# Reshaping a helical minibinder against a reactive intermediate/imine deaminase

The starting design was a 73-residue minibinder that laid two helices against a reactive intermediate/imine deaminase from Pseudomonadota. All structures here are models, and every statement about affinity is a prediction drawn from them, with nothing measured.

Target sequence: MTKQAIQTKAAPQAIGTYSQAIKTGDTVYLSGQIPLVPGSGELVAGDMRAQIARVFENLRAVATAAGGGLNDVVKLNVFLTDLGHFPLVNEVMAEYFGQPYPARAAVGVAALPKGAAVEMDAVLVLPKIRPKKKTKSKRKAKRRRR

Starting binder: EDEKEEEIREVLREMARERRNFVAQMERYAERLKGGSERSRRSIERNMRYNADYFARRVRDYLEDMAEILEEA

The two are predicted to dock like this:
Amino acid sequence: MTKQAIQTKAAPQAIGTYSQAIKTGDTVYLSGQIPLVPGSGELVAGDMRAQIARVFENLRAVATAAGGGLNDVVKLNVFLTDLGHFPLVNEVMAEYFGQPYPARAAVGVAALPKGAAVEMDAVLVLPKIRPKKKTKSKRKAKRRRR
Amino acid sequence: EDEKEEEIREVLREMARERRNFVAQMERYAERLKGGSERSRRSIERNMRYNADYFARRVRDYLEDMAEILEEA
């Protein structure tokens, strides 16, 4: 089994002994995201809604780099230092995900890295794509109809 | 021959399902654009763009799949 590390500058850089995501077969395991701003690596300013949205933005950037999108998420784990914010996660999630929504767990935790209030990780299953054939792509896919 | 037809039908069913989900999601975004704040509108528009780009890629994948099936010996 081969694993492929996924990396993008559109999400916070992985500093340490982990990858932003690992792809194996059609399955992609996304590392947990806290509401860091890509580039600066600082927690996003703003209220809890802004922080939750930042986490979804970061997850979407990594999912896109893996060849998918948030609609490919099959499992989402939500970690909150205050479960009172769980209804807000539902509200923001509806802005980022289409139906059917992913399977989900939400748990309260004592602390998160950098003092964050929310973290999420995800598992994606990329859309089924037929095994590629060596001869298909470059021929006249974009040429005249002939 | 029957196998090719069934493979094409499977691709078409998947494409139709994904199209329905895409349209439903875009309709929800369009409804939220009415009467929203400027910040809310910008967020919705960004999400619509990502969703459209994602769907465009999926359509290309489906068309390539069908082309491959039709070229099989």

The binder's first helix set Q25 against target G98, and Y29 and R32 against target E95. On the second helix, R46 paired with target E57, N47 hydrogen-bonded to target R60 and the E95 backbone, and Y50 rested on target R60. Farther along, binder Y54, R57 and R58 met the target's G68–D72 stretch and P127, while binder E7, D65, I69 and E72 gathered around R130 in the target's tail.

Each mutant was built on the best design so far, called the template, and compared with it. All substitutions are in the binder.

## The target's tail and the surface around E95

The mutant N21Q, R32L, S43G, E68M increased predicted affinity and became the template. Binder E68 had only grazed target R130, whereas methionine lay along R130, P131 and K132, plausibly because its flexible, nonpolar chain suits proline and the carbon stems of basic residues. Binder L32 made less contact with target E95 than arginine had, G43 lost serine's faint contacts, and Q21 still just brushed target Q99 and P100. No substitution could be credited alone.

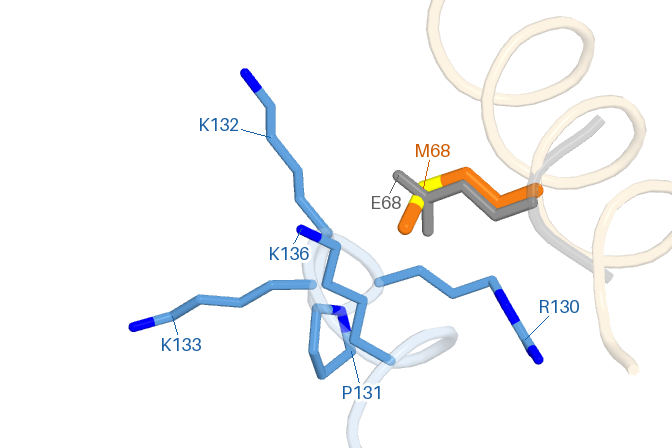
E68M beside target R130, P131 and K132, with the old side chain gray, the new one orange and target residues blue. In every panel, a dashed line is a polar contact in that particular model; the text follows the consensus of the predictions, so the two can differ.

With Y29A, N47R, Y54F and D65Y, predicted affinity decreased and the template was kept. Alanine gave up binder Y29's hold on target E95. Binder R47 formed a salt bridge with E95 but lacked asparagine's hydrogen bonds, F54 had no hydroxyl to offer target D72, and Y65 lay on target I129 instead of R130. The pose shifted, and binder R46 parted from target E57. The new contacts apparently did not repay these losses.

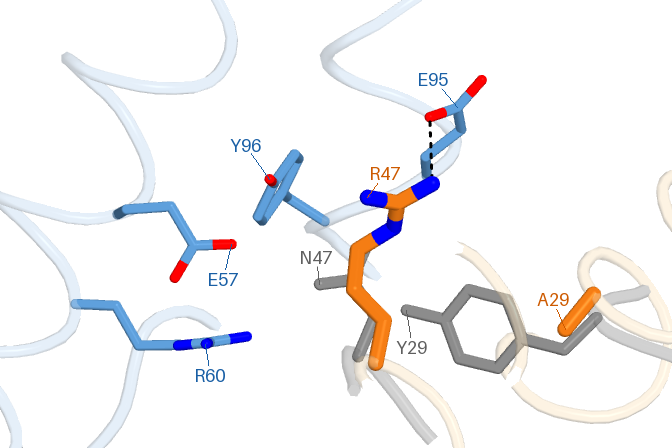
N47R and Y29A with target E57, R60, E95 and Y96.

Y29L, R57L and I69L together decreased predicted affinity sharply and were dropped. Leucine side chains cannot make the hydrogen bonds that binder Y29 and R57 had made to the target backbone at E95 and G68, and L69 reshaped a residue resting on target R130. The mutant had no reliable placement, so the cause stayed uncertain.

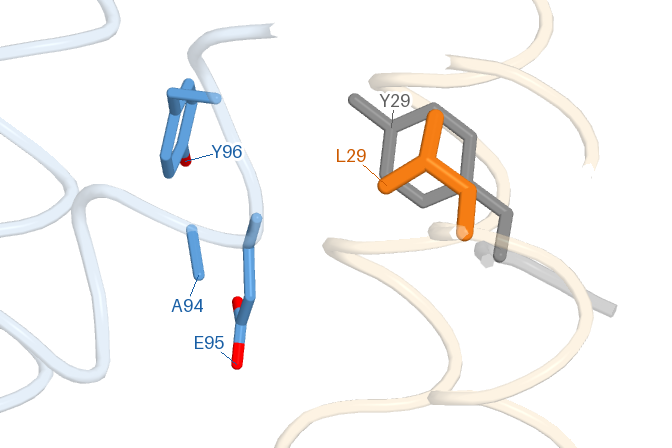
Y29L near target A94, E95 and Y96.

Predicted affinity also fell steeply for Y29K, R46H, Y50E and M68E, leaving the template unchanged. These replaced the binder's contacts with target E95, E57, R60 and the tail all at once. Without a trustworthy model of the complex, none could be singled out.

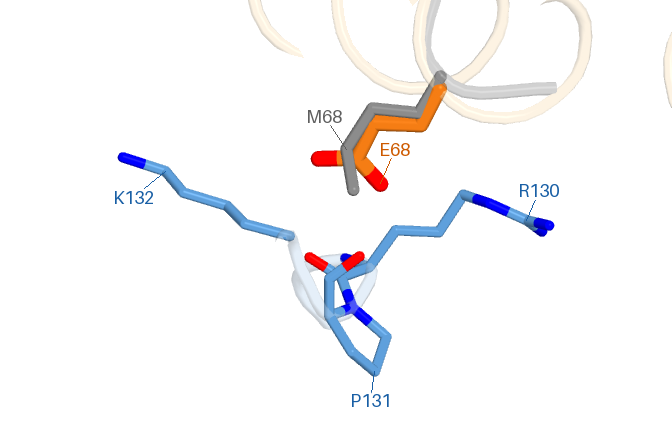
M68E, overlaid on the template's pose, with target R130, P131 and K132.

The pair Y29R and M68K brought a large decrease in predicted affinity and was discarded. Binder Y29 had packed on target E95, and M68 on the tail. A lysine near target R130 and K132 might be repelled, but no dependable pose emerged to support that idea.

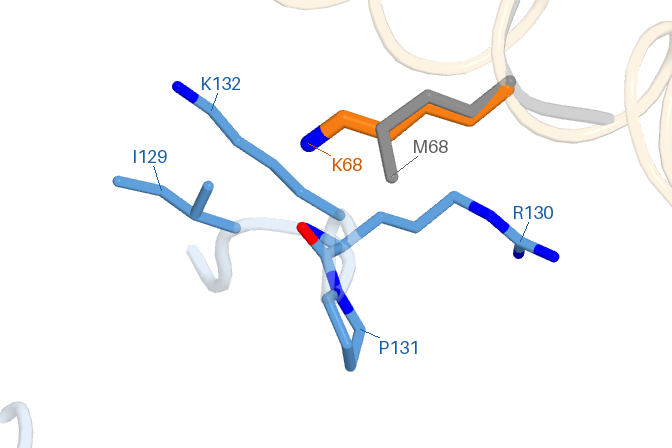
M68K, superimposed on the template's pose, beside target I129 through K132.

R46K, N47M, Y50E and E72N greatly decreased predicted affinity and were not retained. The binder could not be placed with confidence. Methionine cannot reproduce binder N47's hydrogen bonds to target R60 and the E95 backbone, a possible cost, although the neighbors facing target E57 and R60 changed too.

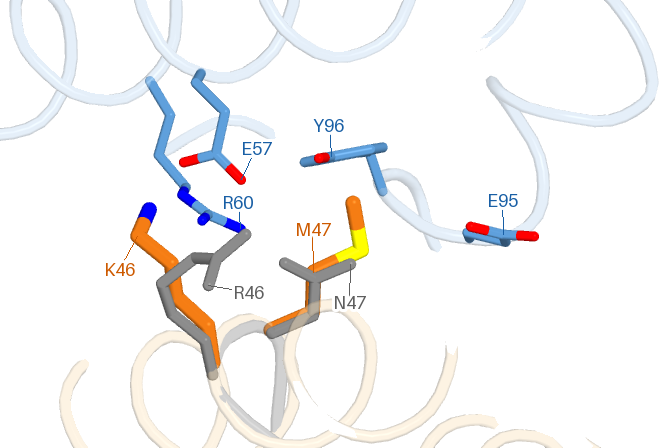
N47M and R46K, laid over the template's pose, with target E57, R60, E95 and Y96.

E1D with D61R increased predicted affinity, giving a new template. Binder position 1 had no lasting target contact before or after. D61 had none either, but the longer arginine reached the backbone of target K128 with a hydrogen bond. Binder R58 also gained a salt bridge to target D72, while N51 lost a hydrogen bond to target N71. The contacts suggest D61R mattered more, though it was not tested alone.

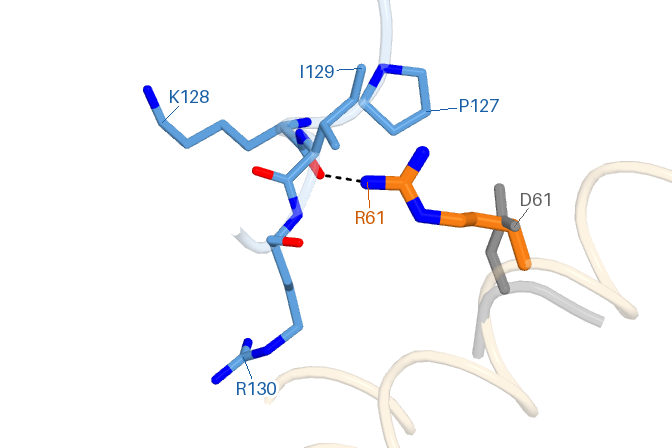
D61R beside target P127, K128, I129 and R130.

For E7Q, G43R and D65A, predicted affinity rose, and all three were carried forward. Where glycine had offered nothing, binder R43 paired with target E95 and packed on Y96, despite lying near the like-charged target R49. Binder Q7 traded a salt bridge with target R130 for packing on P131, and A65 touched target I129 as well as R130. The pose shifted, bringing binder S40 into a hydrogen bond with target E95. Better engagement of that glutamate probably contributed.

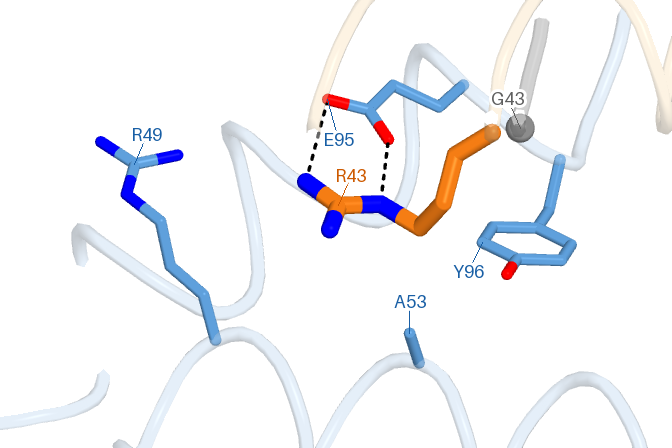
G43R among target R49, A53, E95 and Y96.

## The middle of the interface, from target E57 to D72

Q25Y, N47Q, R58E and A73D decreased predicted affinity markedly, so the template stood. Binder Q25 had hydrogen-bonded to target N71, N47 had linked target R60 and E95, and A73 had been free of the target. R58E put an acid where arginine had paired with target D72, which could cause repulsion, but the mutant gave no credible pose to inspect.

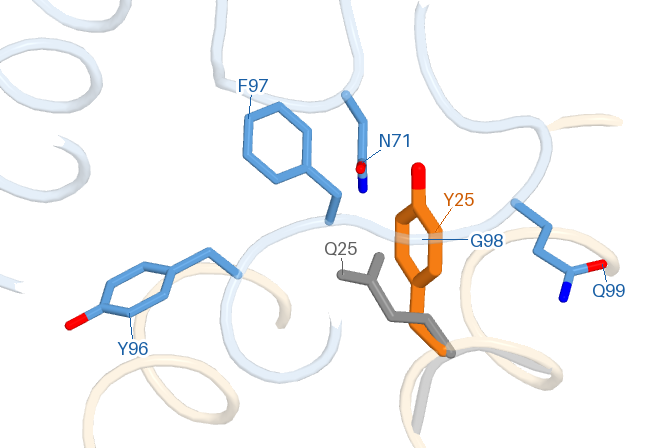
Q25Y, placed on the template's pose, near target N71 and Y96 through Q99.

A large drop in predicted affinity followed E10A, R43E, Y54W and R61D, and they were set aside. Binder E10, Y54 and R61 had touched target P131, the G68–D72 stretch and I129, respectively. R43E reversed the charge facing target E95, a likely liability, though the binder's position was too uncertain to tell.

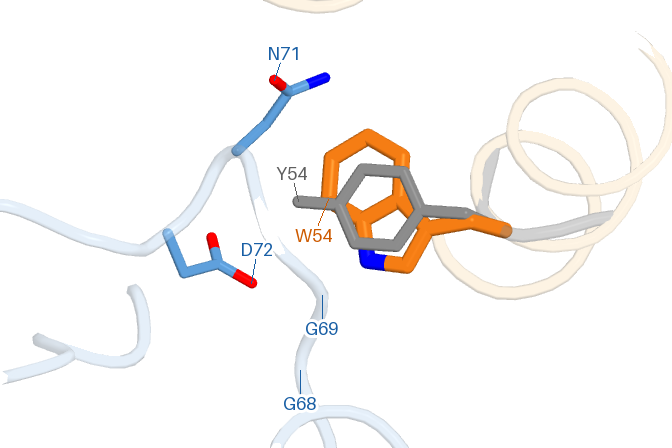
Y54W, overlaid on the template's pose, with target G68, G69, N71 and D72.

Y50E alone increased predicted affinity and entered the template. Glutamate packed on target R60 as tyrosine had, and binder R57 regained its hydrogen bond to the target G68 backbone. A negative charge beside the arginine may have helped, although no salt bridge appeared. This substitution had been part of two poorly rated mutants, showing how a group can conceal a useful member.

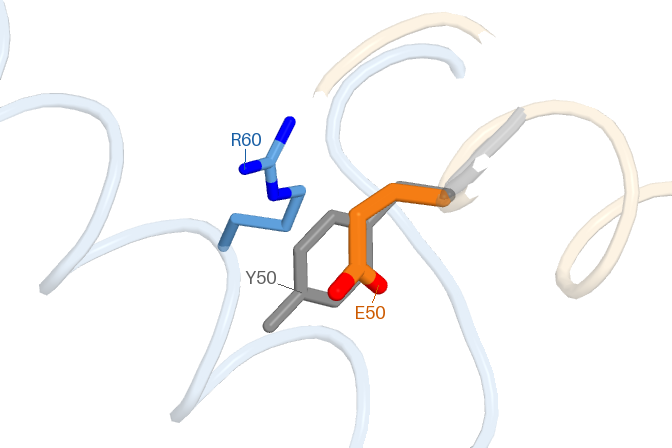
Y50E next to target R60.

R46H left predicted affinity essentially unchanged and was not adopted. Binder R46 had paired with target E57 while sitting close to the positive R60. Histidine hydrogen-bonded to both, so losing the salt bridge may have been balanced by relief from repulsion.

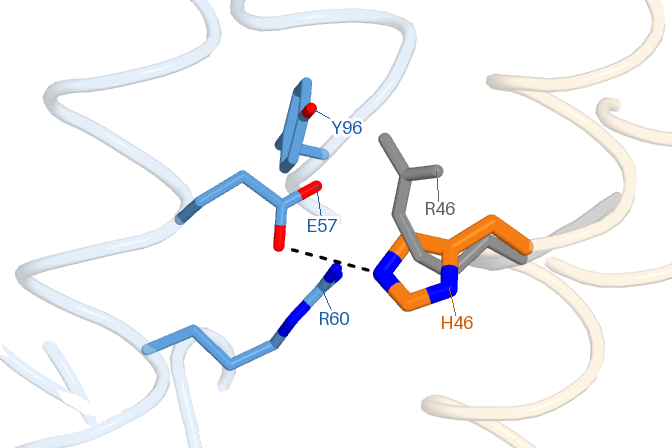
R46H with target E57, R60 and Y96.

With E50M, R57N and R58T, predicted affinity decreased substantially and the template remained. The substitutions removed the acid beside target R60 and shortened the arginines that had reached target G68 and D72. Those losses could explain the decline, but no convincing pose was found.

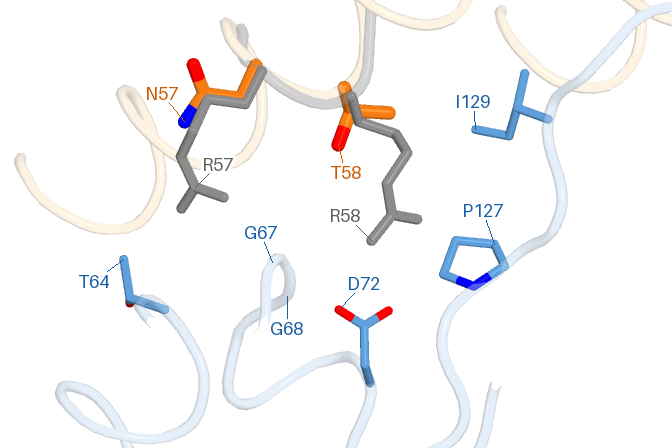
R58T and R57N near target T64, G67, G68, D72, P127 and I129.

## Along the second helix, between target E95 and I129

S40K, R46Q and Y62K lowered predicted affinity by a wide margin and went no further. Binder S40 had skimmed target E95, R46 had paired with target E57, and Y62 had packed on target I129. Lysine may suit that nonpolar contact less well than a ring, though the binding mode was unresolved.

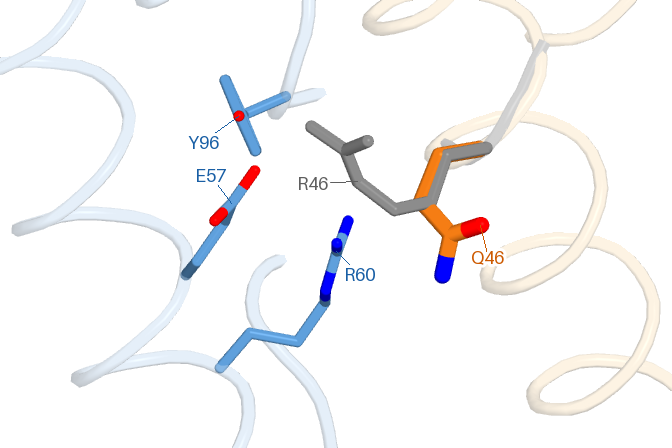
R46Q, superimposed on the template's pose, with target E57, R60 and Y96.

Predicted affinity was far lower for Q25M, R43W, N51K and Y62F, which were rejected. Methionine lacked binder Q25's amide for target N71, and tryptophan lacked R43's charge for target E95. Binder N51 had only brushed target N71, and F62 kept the ring that had met target I129. With no reliable pose, blame could not be divided.

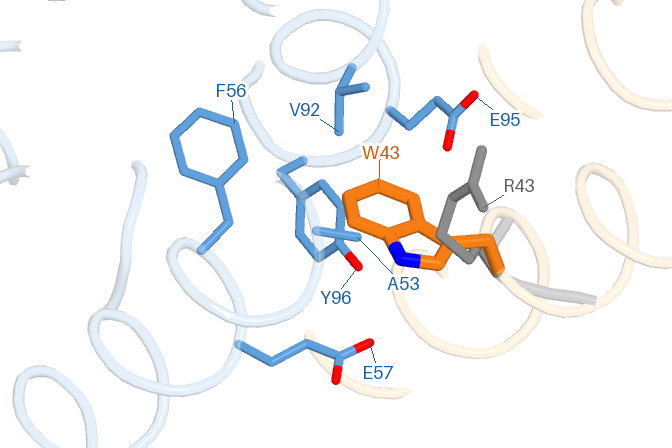
R43W, laid over the template's pose, among target A53, F56, E57, V92, E95 and Y96.

V11Q, Q21N, Y54H and R61Y decreased predicted affinity, and the template held. Binder H54 still met target G68 and G69 but lost tyrosine's hydrogen bond to D72. Y61 stayed on target I129 without arginine's hydrogen bond to the G67 backbone, and binder Y62 lost its packing on I129. Binder Q11 and N21 touched the target only lightly. A new hydrogen bond from binder N51 to target N71 apparently did not compensate.

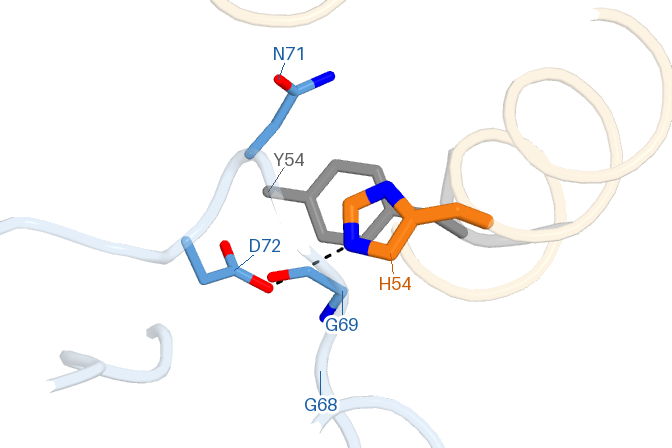
Y54H beside target G68, G69, N71 and D72.

## The target segment from A94 to Q99

Y29L, R43F and Y62S caused a steep decrease in predicted affinity and were left behind. Binder L29 still packed on target E95 but lost the backbone hydrogen bond, F43 scarcely reached E95, and S62 no longer met target I129. Binder R58 also lost target D72. The forfeited salt bridges and packing seemed to outweigh gains such as binder R28's hydrogen bonds to the target backbone at A94 and F97.

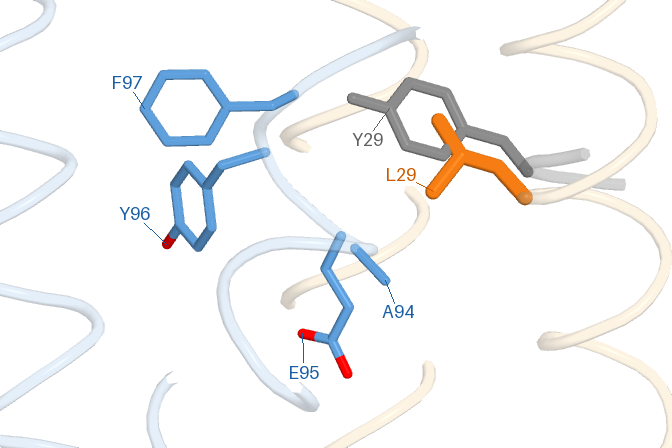
Y29L with target A94, E95, Y96 and F97.

Q25N, Y29K, Y54T and M68E increased predicted affinity and were kept. Binder N25 exchanged a hydrogen bond to target N71 for one to the Q99 backbone. K29 still packed on target E95 and now bonded to the backbone at A94 and F97, whose carbonyls would suit a lysine amine. Binder R28 and L32 added packing on target Q99 and A94. T54 gave up most of tyrosine's contacts, while E68 replaced a methionine that had drifted off the target. The closer fit along target A94–Q99 probably drove the gain. Y29K and M68E had earlier appeared in a much poorer mutant, so their setting seemed to matter.

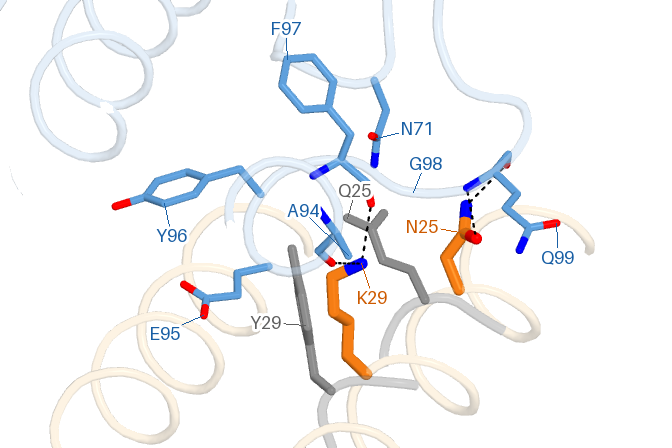
Y29K and Q25N with target N71 and A94 through Q99.

## What this target asks of a binder

That mutant was the best design overall, with a confidently modeled interface and a predicted affinity far above the start.

Final binder: DDEKEEQIREVLREMARERRQFVANMERKAELLKGGSERSRRRIERNMRENADTFARRVRRYLEAMAEILEEA

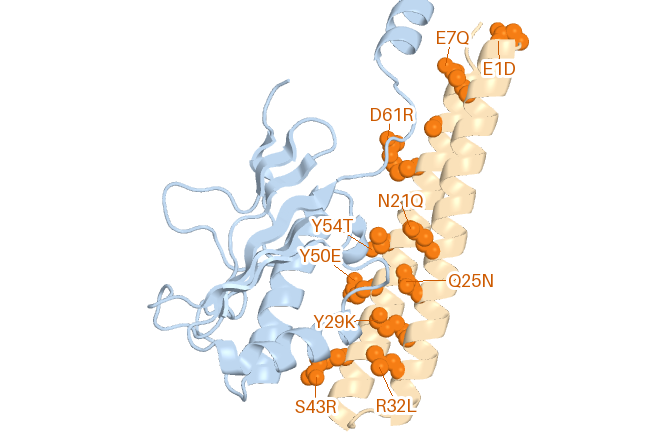
The final complex, with the target pale blue, the binder pale orange and side chains that differ from the start shown as orange spheres.

The predictions favored surrounding target E95 and Y96, with arginine at binder position 43, a small hydrogen-bonding residue at 40 and asparagine at 47, which also reached target R60. Beside them, binder N25 and K29 bonded to the target backbone, supported by packing from L32 and I44. Glutamate was preferred to tyrosine at binder position 50, facing target R60, and either arginine or histidine served at 46, facing target E57. At the far end, the best design paired binder R58 with target D72, rested Y62 on target I129, and set I69 and E72 against target R130. Binder position 54 did not require a ring.

The predictions disfavored mutants that removed binder R43, N47 or R58, or put a nonaromatic polar residue at 62. Those substitutions always came with others, so they are cautions and not isolated effects.